# Mutating a nanobody against an Hsp90 ATPase activator homologue

A tryptophan on a β-strand, with methionines and a phenylalanine nearby, marks this site on the Activator of Hsp90 ATPase homologue 1/2-like C-terminal domain-containing protein. The binder is a nanobody. All structures and binding effects here are computed, not measured.

Target sequence: MSRTIQHTFFIPQPPEVVWEYLTDSELLSQWLMKNSFKPKLGYEFQFHTKPMPKVGFDGIVYCKVIELNKPHKLSYTWVGGMPGKKPNLDSVVTWTLKAIEGGTELYLEHAGFRGVKNLIGYLAMNSGWKKIGKRIQELIENQSHGNSAT

Starting nanobody: QVQLQESGGGLVMTGGSLRLSCAVSGRTSSIFIMAWFRQAPGKEREFVSGMVWDDGDSYSADSVKDRFTISRDKTKNTVYLQMNSLKPEDTAVYYCAAVKKLSPFMSLFYPGADYWGQGTQVTVSS

Here is the predicted structure of the unmutated complex.
Amino acid sequence: MSRTIQHTFFIPQPPEVVWEYLTDSELLSQWLMKNSFKPKLGYEFQFHTKPMPKVGFDGIVYCKVIELNKPHKLSYTWVGGMPGKKPNLDSVVTWTLKAIEGGTELYLEHAGFRGVKNLIGYLAMNSGWKKIGKRIQELIENQSHGNSAT
Amino acid sequence: QVQLQESGGGLVMTGGSLRLSCAVSGRTSSIFIMAWFRQAPGKEREFVSGMVWDDGDSYSADSVKDRFTISRDKTKNTVYLQMNSLKPEDTAVYYCAAVKKLSPFMSLFYPGADYWGQGTQVTVSS
């Protein structure tokens, strides 16, 4: 079965500010993971976290930037597994930013989950992205670059 | 360190209802997700319904989403599966399963169940 994780977050900053938290490697690491991201179409980069050997995950997510339309849309591949093996996870993460009154509507889509047996994993990943989205909301609100004195 | 015990299975007529219970004991504070799976003879175990323990977000397999509801009672450390409009194809052994807590980033990588109950038989007759 193929399922798609979808979340929408409201951030009270313009898309240009939110974009920097998606595309600056240091800012990205503060709410997601250590990474080697650069905002260049076709650029290959990695996220790093703890290994999970029992599910065939070595702690590295291999990514390639496949869409880059500043400040509206960023998409990259999301591939995880063990060295020398076929990946257990071969998916795409897409961030879409829409300017709205008072800020940005930040939309996450994560697609490409394999088989029906992935439903417990889907529930876990869906919950994880929901919590991570709250982290970027809180981070941007606390570190606002354009904070007004209102 | 978590033990799961299902109960509430039995024989029921087509169209009937049944409520399964899963008692959770041990280090219950370590639970992230509770889920129900089922296995008919000669078939693979399949996901039925699951719930994030803390916030109650839940998902059910498409084949049962209009008929089955997962719920929990945190004070009794019990998860339930309410099964309505039962059909003969729902006949299976039903298993309770649990996933232990992970950091949000670790949850992005397909965690499997860490604990399983022994199962309870549900039989739906014509």

Numbering is sequential along each chain, not an antibody scheme. Each round mutates the baseline, the best design so far.

## Round 1: I33A/D57E

Problem: Should I worry that I33A/D57E might wreck binding?

Solution: Yes, predicted binding is far worse. In CDR1, Ile33 covers the target's helical Ile120, Leu123 and Ala124, whereas alanine reaches only Ile120. In CDR2, Glu57 loses the aspartate's salt bridge to target Lys130, and the binder's Asp55 and Asp62 lose their bridges too. Reduced hydrophobic burial and lost charge pairing may both contribute.

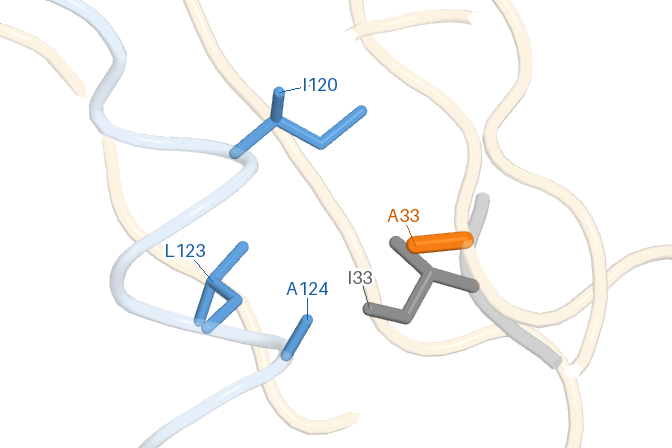
I33A beside target Ile120, Leu123 and Ala124, with the old side chain gray, the new orange and the target blue. Only one of the repeated predictions is pictured each time, with dashes for its possible hydrogen bonds; the text goes by what most predictions agree on, which may be fewer bonds.

## Round 2: I33E/F109M

Problem: Would ordering I33E/F109M give me a better binder?

Solution: No, a far worse one is predicted. Glu33 brings charge to a hydrophobic patch and retains only target Leu123. In CDR3, Phe109 nestles among target Met33, Thr49, Phe57, Val61 and Trp78; methionine trades Thr49 for Met52 but lacks the flat ring. The binder's Asp55 and Asp62 again lose their bridges.

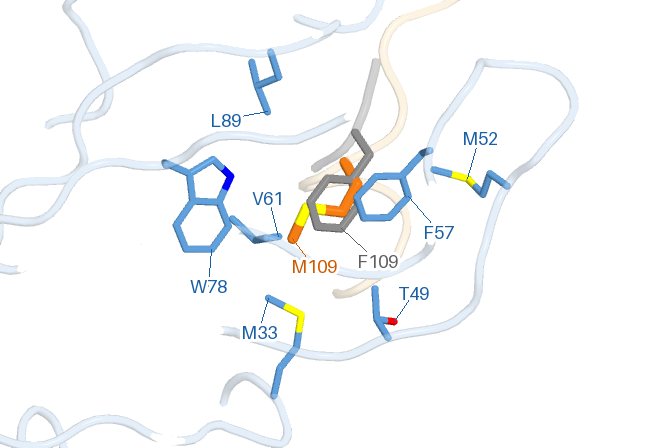
F109M among target Met33, Phe57, Val61 and Trp78.

## Round 3: S107W/L108W

Problem: Would S107W/L108W be a step backward?

Solution: No, in the predictions it is more like standing still. In CDR3, Trp107 gives up serine's hydrogen bonds to the target backbone but adds contact with Gly128 and Ile132. Trp108 keeps leucine's target partners Trp78, Trp129 and Ile132, exchanging Gly128 for Met125. The binder's Pro104 loses its contacts, so gains and losses may cancel. The baseline stays.

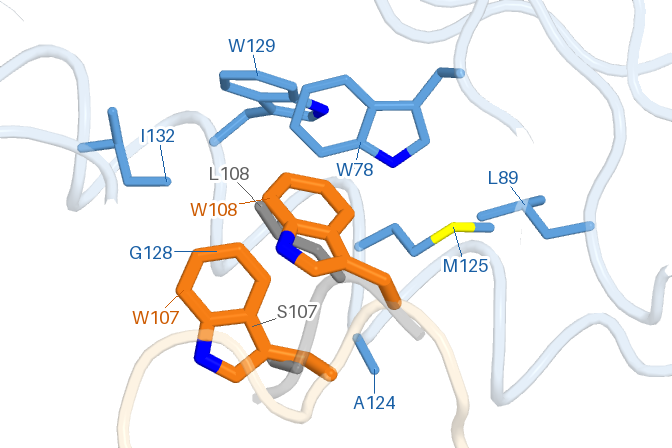
S107W/L108W near target Trp78, Ala124, Trp129 and Ile132.

## Round 4: Y110G/P111V

Problem: Is there reason to fear that Y110G/P111V ruins binding?

Solution: No, it is predicted to enhance it. In CDR3, Tyr110 lies against target Leu89, Asn118, Gly121 and Met125, while glycine only grazes the surface. Val111 keeps proline's contact with target Ala124, adds Ile120 and makes a backbone hydrogen bond to Asn118. Removing proline frees a backbone NH, and glycine may help the loop settle. The pair enters the baseline.

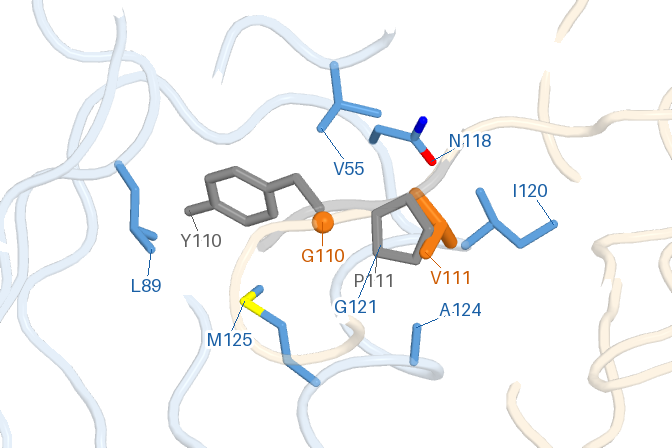
Y110G/P111V beside target Asn118, Ile120, Ala124 and Met125.

## Round 5: V52A/D57Y

Problem: Would V52A/D57Y be a better binder to order?

Solution: No, it is expected to bind worse. In CDR2, Val52 rests on target Leu123, and alanine makes no lasting contact. Tyr57 exchanges the salt bridge to target Lys130 for packing on Leu123 and Asn126, which apparently fails to compensate.

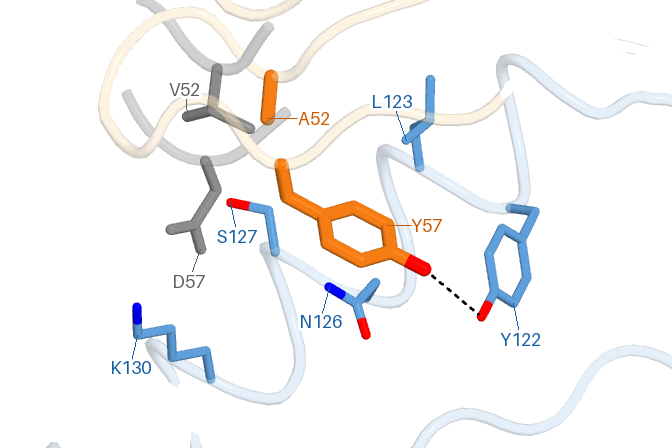
V52A/D57Y near target Leu123, Asn126 and Lys130.

## Round 6: V52N/P104G

Problem: Would V52N/P104G set this binder back?

Solution: Yes, predicted binding worsens. Asn52 swaps hydrophobic contact with target Leu123 for a hydrogen bond to Ser127. In CDR3, Gly104 loses proline's hold on target Lys131 and Ile132, and probably loosens the loop. Salt bridges from the binder's Asp62 and Asp114 also disappear.

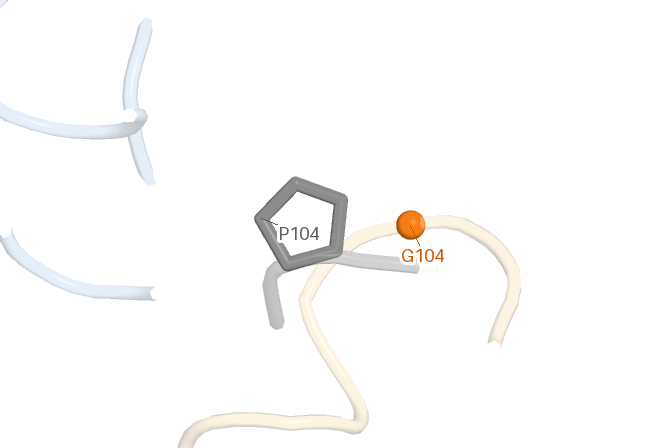
P104G, with the old binder laid onto the new pose and no target residue close enough to draw.

## Round 7: V99F/F109I

Problem: I worry that V99F/F109I might wreck binding. Should I?

Solution: Yes, binding is predicted to worsen. In CDR3, Phe99 meets target Ile120 just as valine does. Ile109 leaves the pocket around target Trp78 for Asn88, and the whole pose shifts. A branched side chain may be a poor substitute for the ring, though extra bulk at 99 could also be responsible.

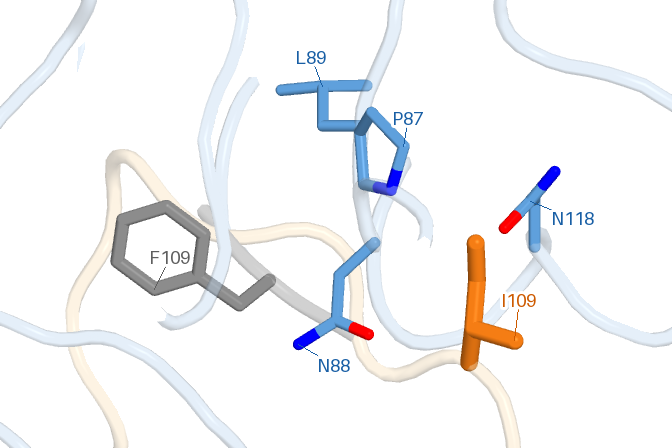
F109I near target Asn88 and Leu89, with the old binder laid onto the new pose.

## Round 8: S107F

Problem: Would ordering S107F improve on my current binder?

Solution: No, a worse binder is predicted. Phenylalanine lies along target Ala124, Met125 and Gly128 but cannot make serine's hydrogen bond to the Ala124 backbone. Binder residues 104, 105 and 108 each lose a contact, suggesting a disturbed loop. Since tryptophan is tolerated here alongside L108W, the cost of bulk seems to depend on context.

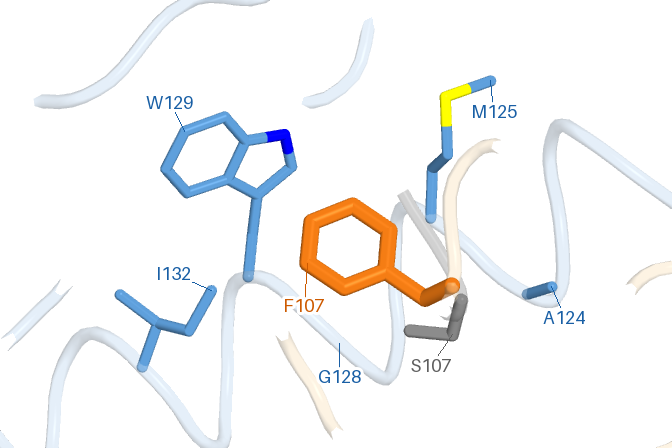
S107F against target Ala124, Met125 and Gly128.

## Round 9: Y59W/G112E

Problem: Would Y59W/G112E be a step backward?

Solution: No, it is a predicted step forward. In this baseline, CDR2's Tyr59 hydrogen-bonds to target Arg3 and touches Leu119. Tryptophan instead spreads over Arg3, Tyr122 and Leu123. In CDR3, Glu112 only brushes target Lys54 and Val55, much as glycine brushes Val55. The broader ring is the likelier contributor, but it is not tested alone. Both mutations carry forward.

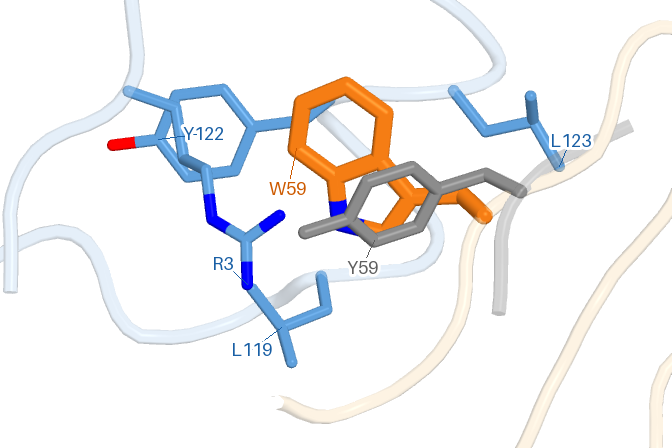
Y59W near target Arg3, Leu119, Tyr122 and Leu123.

## Round 10: F105I

Problem: Should I be concerned that F105I spoils binding?

Solution: No, the prediction is that it helps. In CDR3, Phe105 contacts target Trp31, Leu32, Ile132 and Arg135. Isoleucine keeps Leu32 and Ile132 and trades the others for Met33 and Thr49, which also border the binder's Phe109. Its compact, branched shape may fit this corner better. F105I joins the baseline.

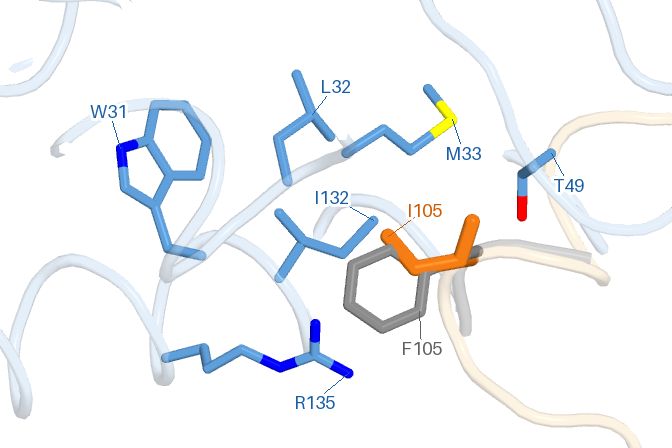
F105I among target Leu32, Met33, Thr49 and Ile132.

## Round 11: I33W/G50V

Problem: Would I get a better binder by ordering I33W/G50V?

Solution: No, the computed result is far worse. Trp33 keeps target Leu123 and Ala124 but loses Ile120. CDR2's Gly50 only skims target Leu123, and valine there contacts Ile120. The binder's Phe32, Val52 and Asp55 each lose an interaction, as if the added bulk crowds the helix.

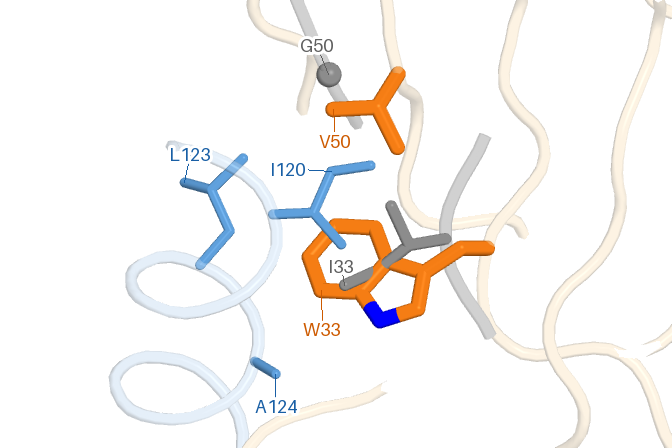
I33W/G50V against target Ile120, Leu123 and Ala124.

## Round 12: M106L/F109A

Problem: Would M106L/F109A move this binder backward?

Solution: Yes, predicted binding worsens greatly. Ala109 vacates the ring's pocket, making just a backbone hydrogen bond to target Asn118. In CDR3, Met106 lies on target Thr49, Lys50 and Met52, whereas leucine moves to Trp78, Gly128 and Trp129. The loop appears to rearrange without its anchor, and the binder's Ile33 and Pro104 lose contacts.

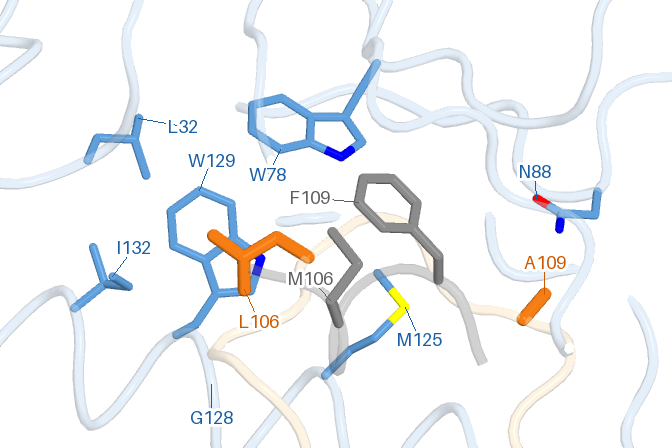
M106L/F109A near target Trp78, Gly128 and Trp129, with the old binder laid onto the new pose.

## Round 13: D57I/E112K

Problem: Should I worry about D57I/E112K wrecking binding?

Solution: No, predicted binding seems about unchanged. Ile57 loses the salt bridge to target Lys130 and makes only glancing contacts. Lys112 settles against target Lys54 despite their like charges. Neither original acid appears essential, although opposing effects could cancel. The baseline stays.

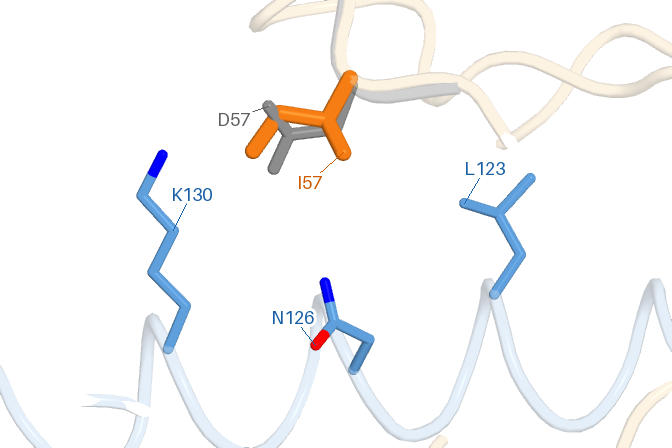
D57I near target Leu123, Asn126 and Lys130.

## Round 14: S58Q/L108E

Problem: Would ordering S58Q/L108E get me a better binder?

Solution: No, a worse one is expected. CDR2's position 58 just grazes target Leu123 with either side chain. Glu108 keeps leucine's target partners Met125, Gly128, Trp129 and Ile132, and adds hydrogen bonds to Trp129, while the binder's Ser107 loses a backbone hydrogen bond. Burying a carboxylate probably costs more than the new bonds repay.

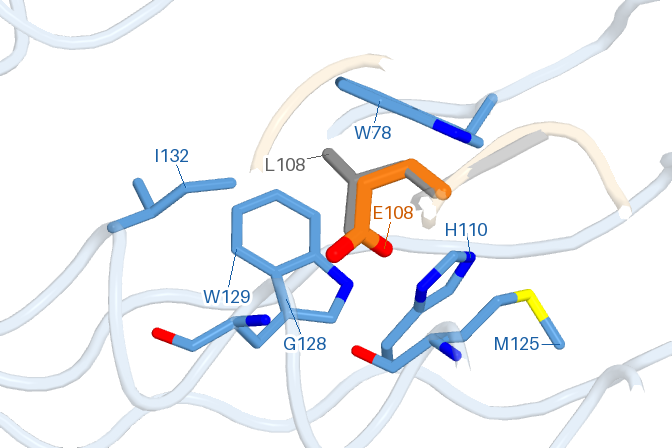
L108E among target Met125, Gly128, Trp129 and Ile132.

## Round 15: I105L/F109Y

Problem: Would I105L/F109Y be a step backward?

Solution: Yes, predicted binding is far worse. Leu105 keeps target Leu32 and Met33 but loses Thr49 and Ile132. Tyr109 stays in the pocket but loses target Met52, Trp78 and Leu89. Its hydroxyl may suit these nonpolar surroundings poorly, though the two mutations' effects cannot be separated.

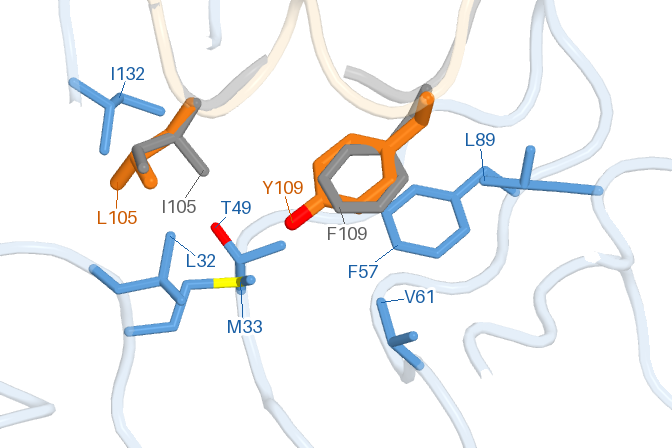
I105L/F109Y near target Leu32, Met33, Phe57 and Val61.

## What this target wants

The best design carries Y59W/F105I/Y110G/P111V/G112E. It is predicted to bind far better than the starting nanobody, with a confidently modelled interface.

Final nanobody: QVQLQESGGGLVMTGGSLRLSCAVSGRTSSIFIMAWFRQAPGKEREFVSGMVWDDGDSWSADSVKDRFTISRDKTKNTVYLQMNSLKPEDTAVYYCAAVKKLSPIMSLFGVEADYWGQGTQVTVSS

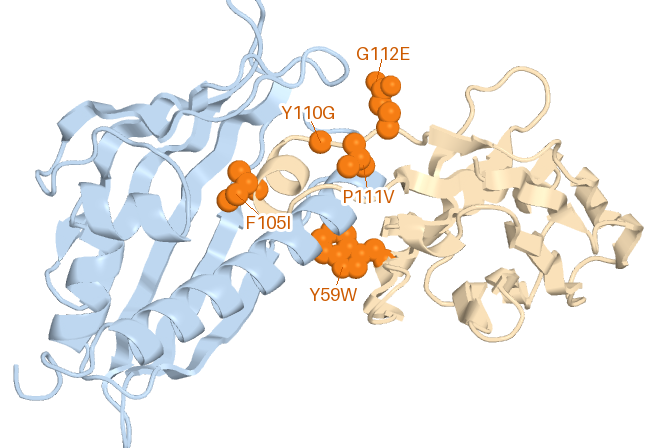
The final complex, with the target pale blue, the binder pale orange and side chains that differ from the start as orange spheres.

The predictions favor a largely hydrophobic CDR3. Phe109 fills the pocket formed by target Met33, Phe57, Val61 and Trp78, and every replacement, always paired with another mutation, fares worse. Around it, they favor isoleucine at 105, a hydrophobic residue at 108, Pro104, the small hydrogen-bonding Ser107, and Gly110 with Val111.

Along the target helix bearing Ile120, Leu123 and Ala124, they favor the binder's medium-sized Ile33 and Val52 and the broad ring of Trp59. Binder Asp55 and Asp62 pair with target Lys130 and Arg3, while the charges at 57 and 112 look more negotiable.

The predictions argue against charged or polar groups in the hydrophobic patches, resizing position 33, and phenylalanine at 107. Extra hydrogen bonds do not reliably make up for a poorer nonpolar fit.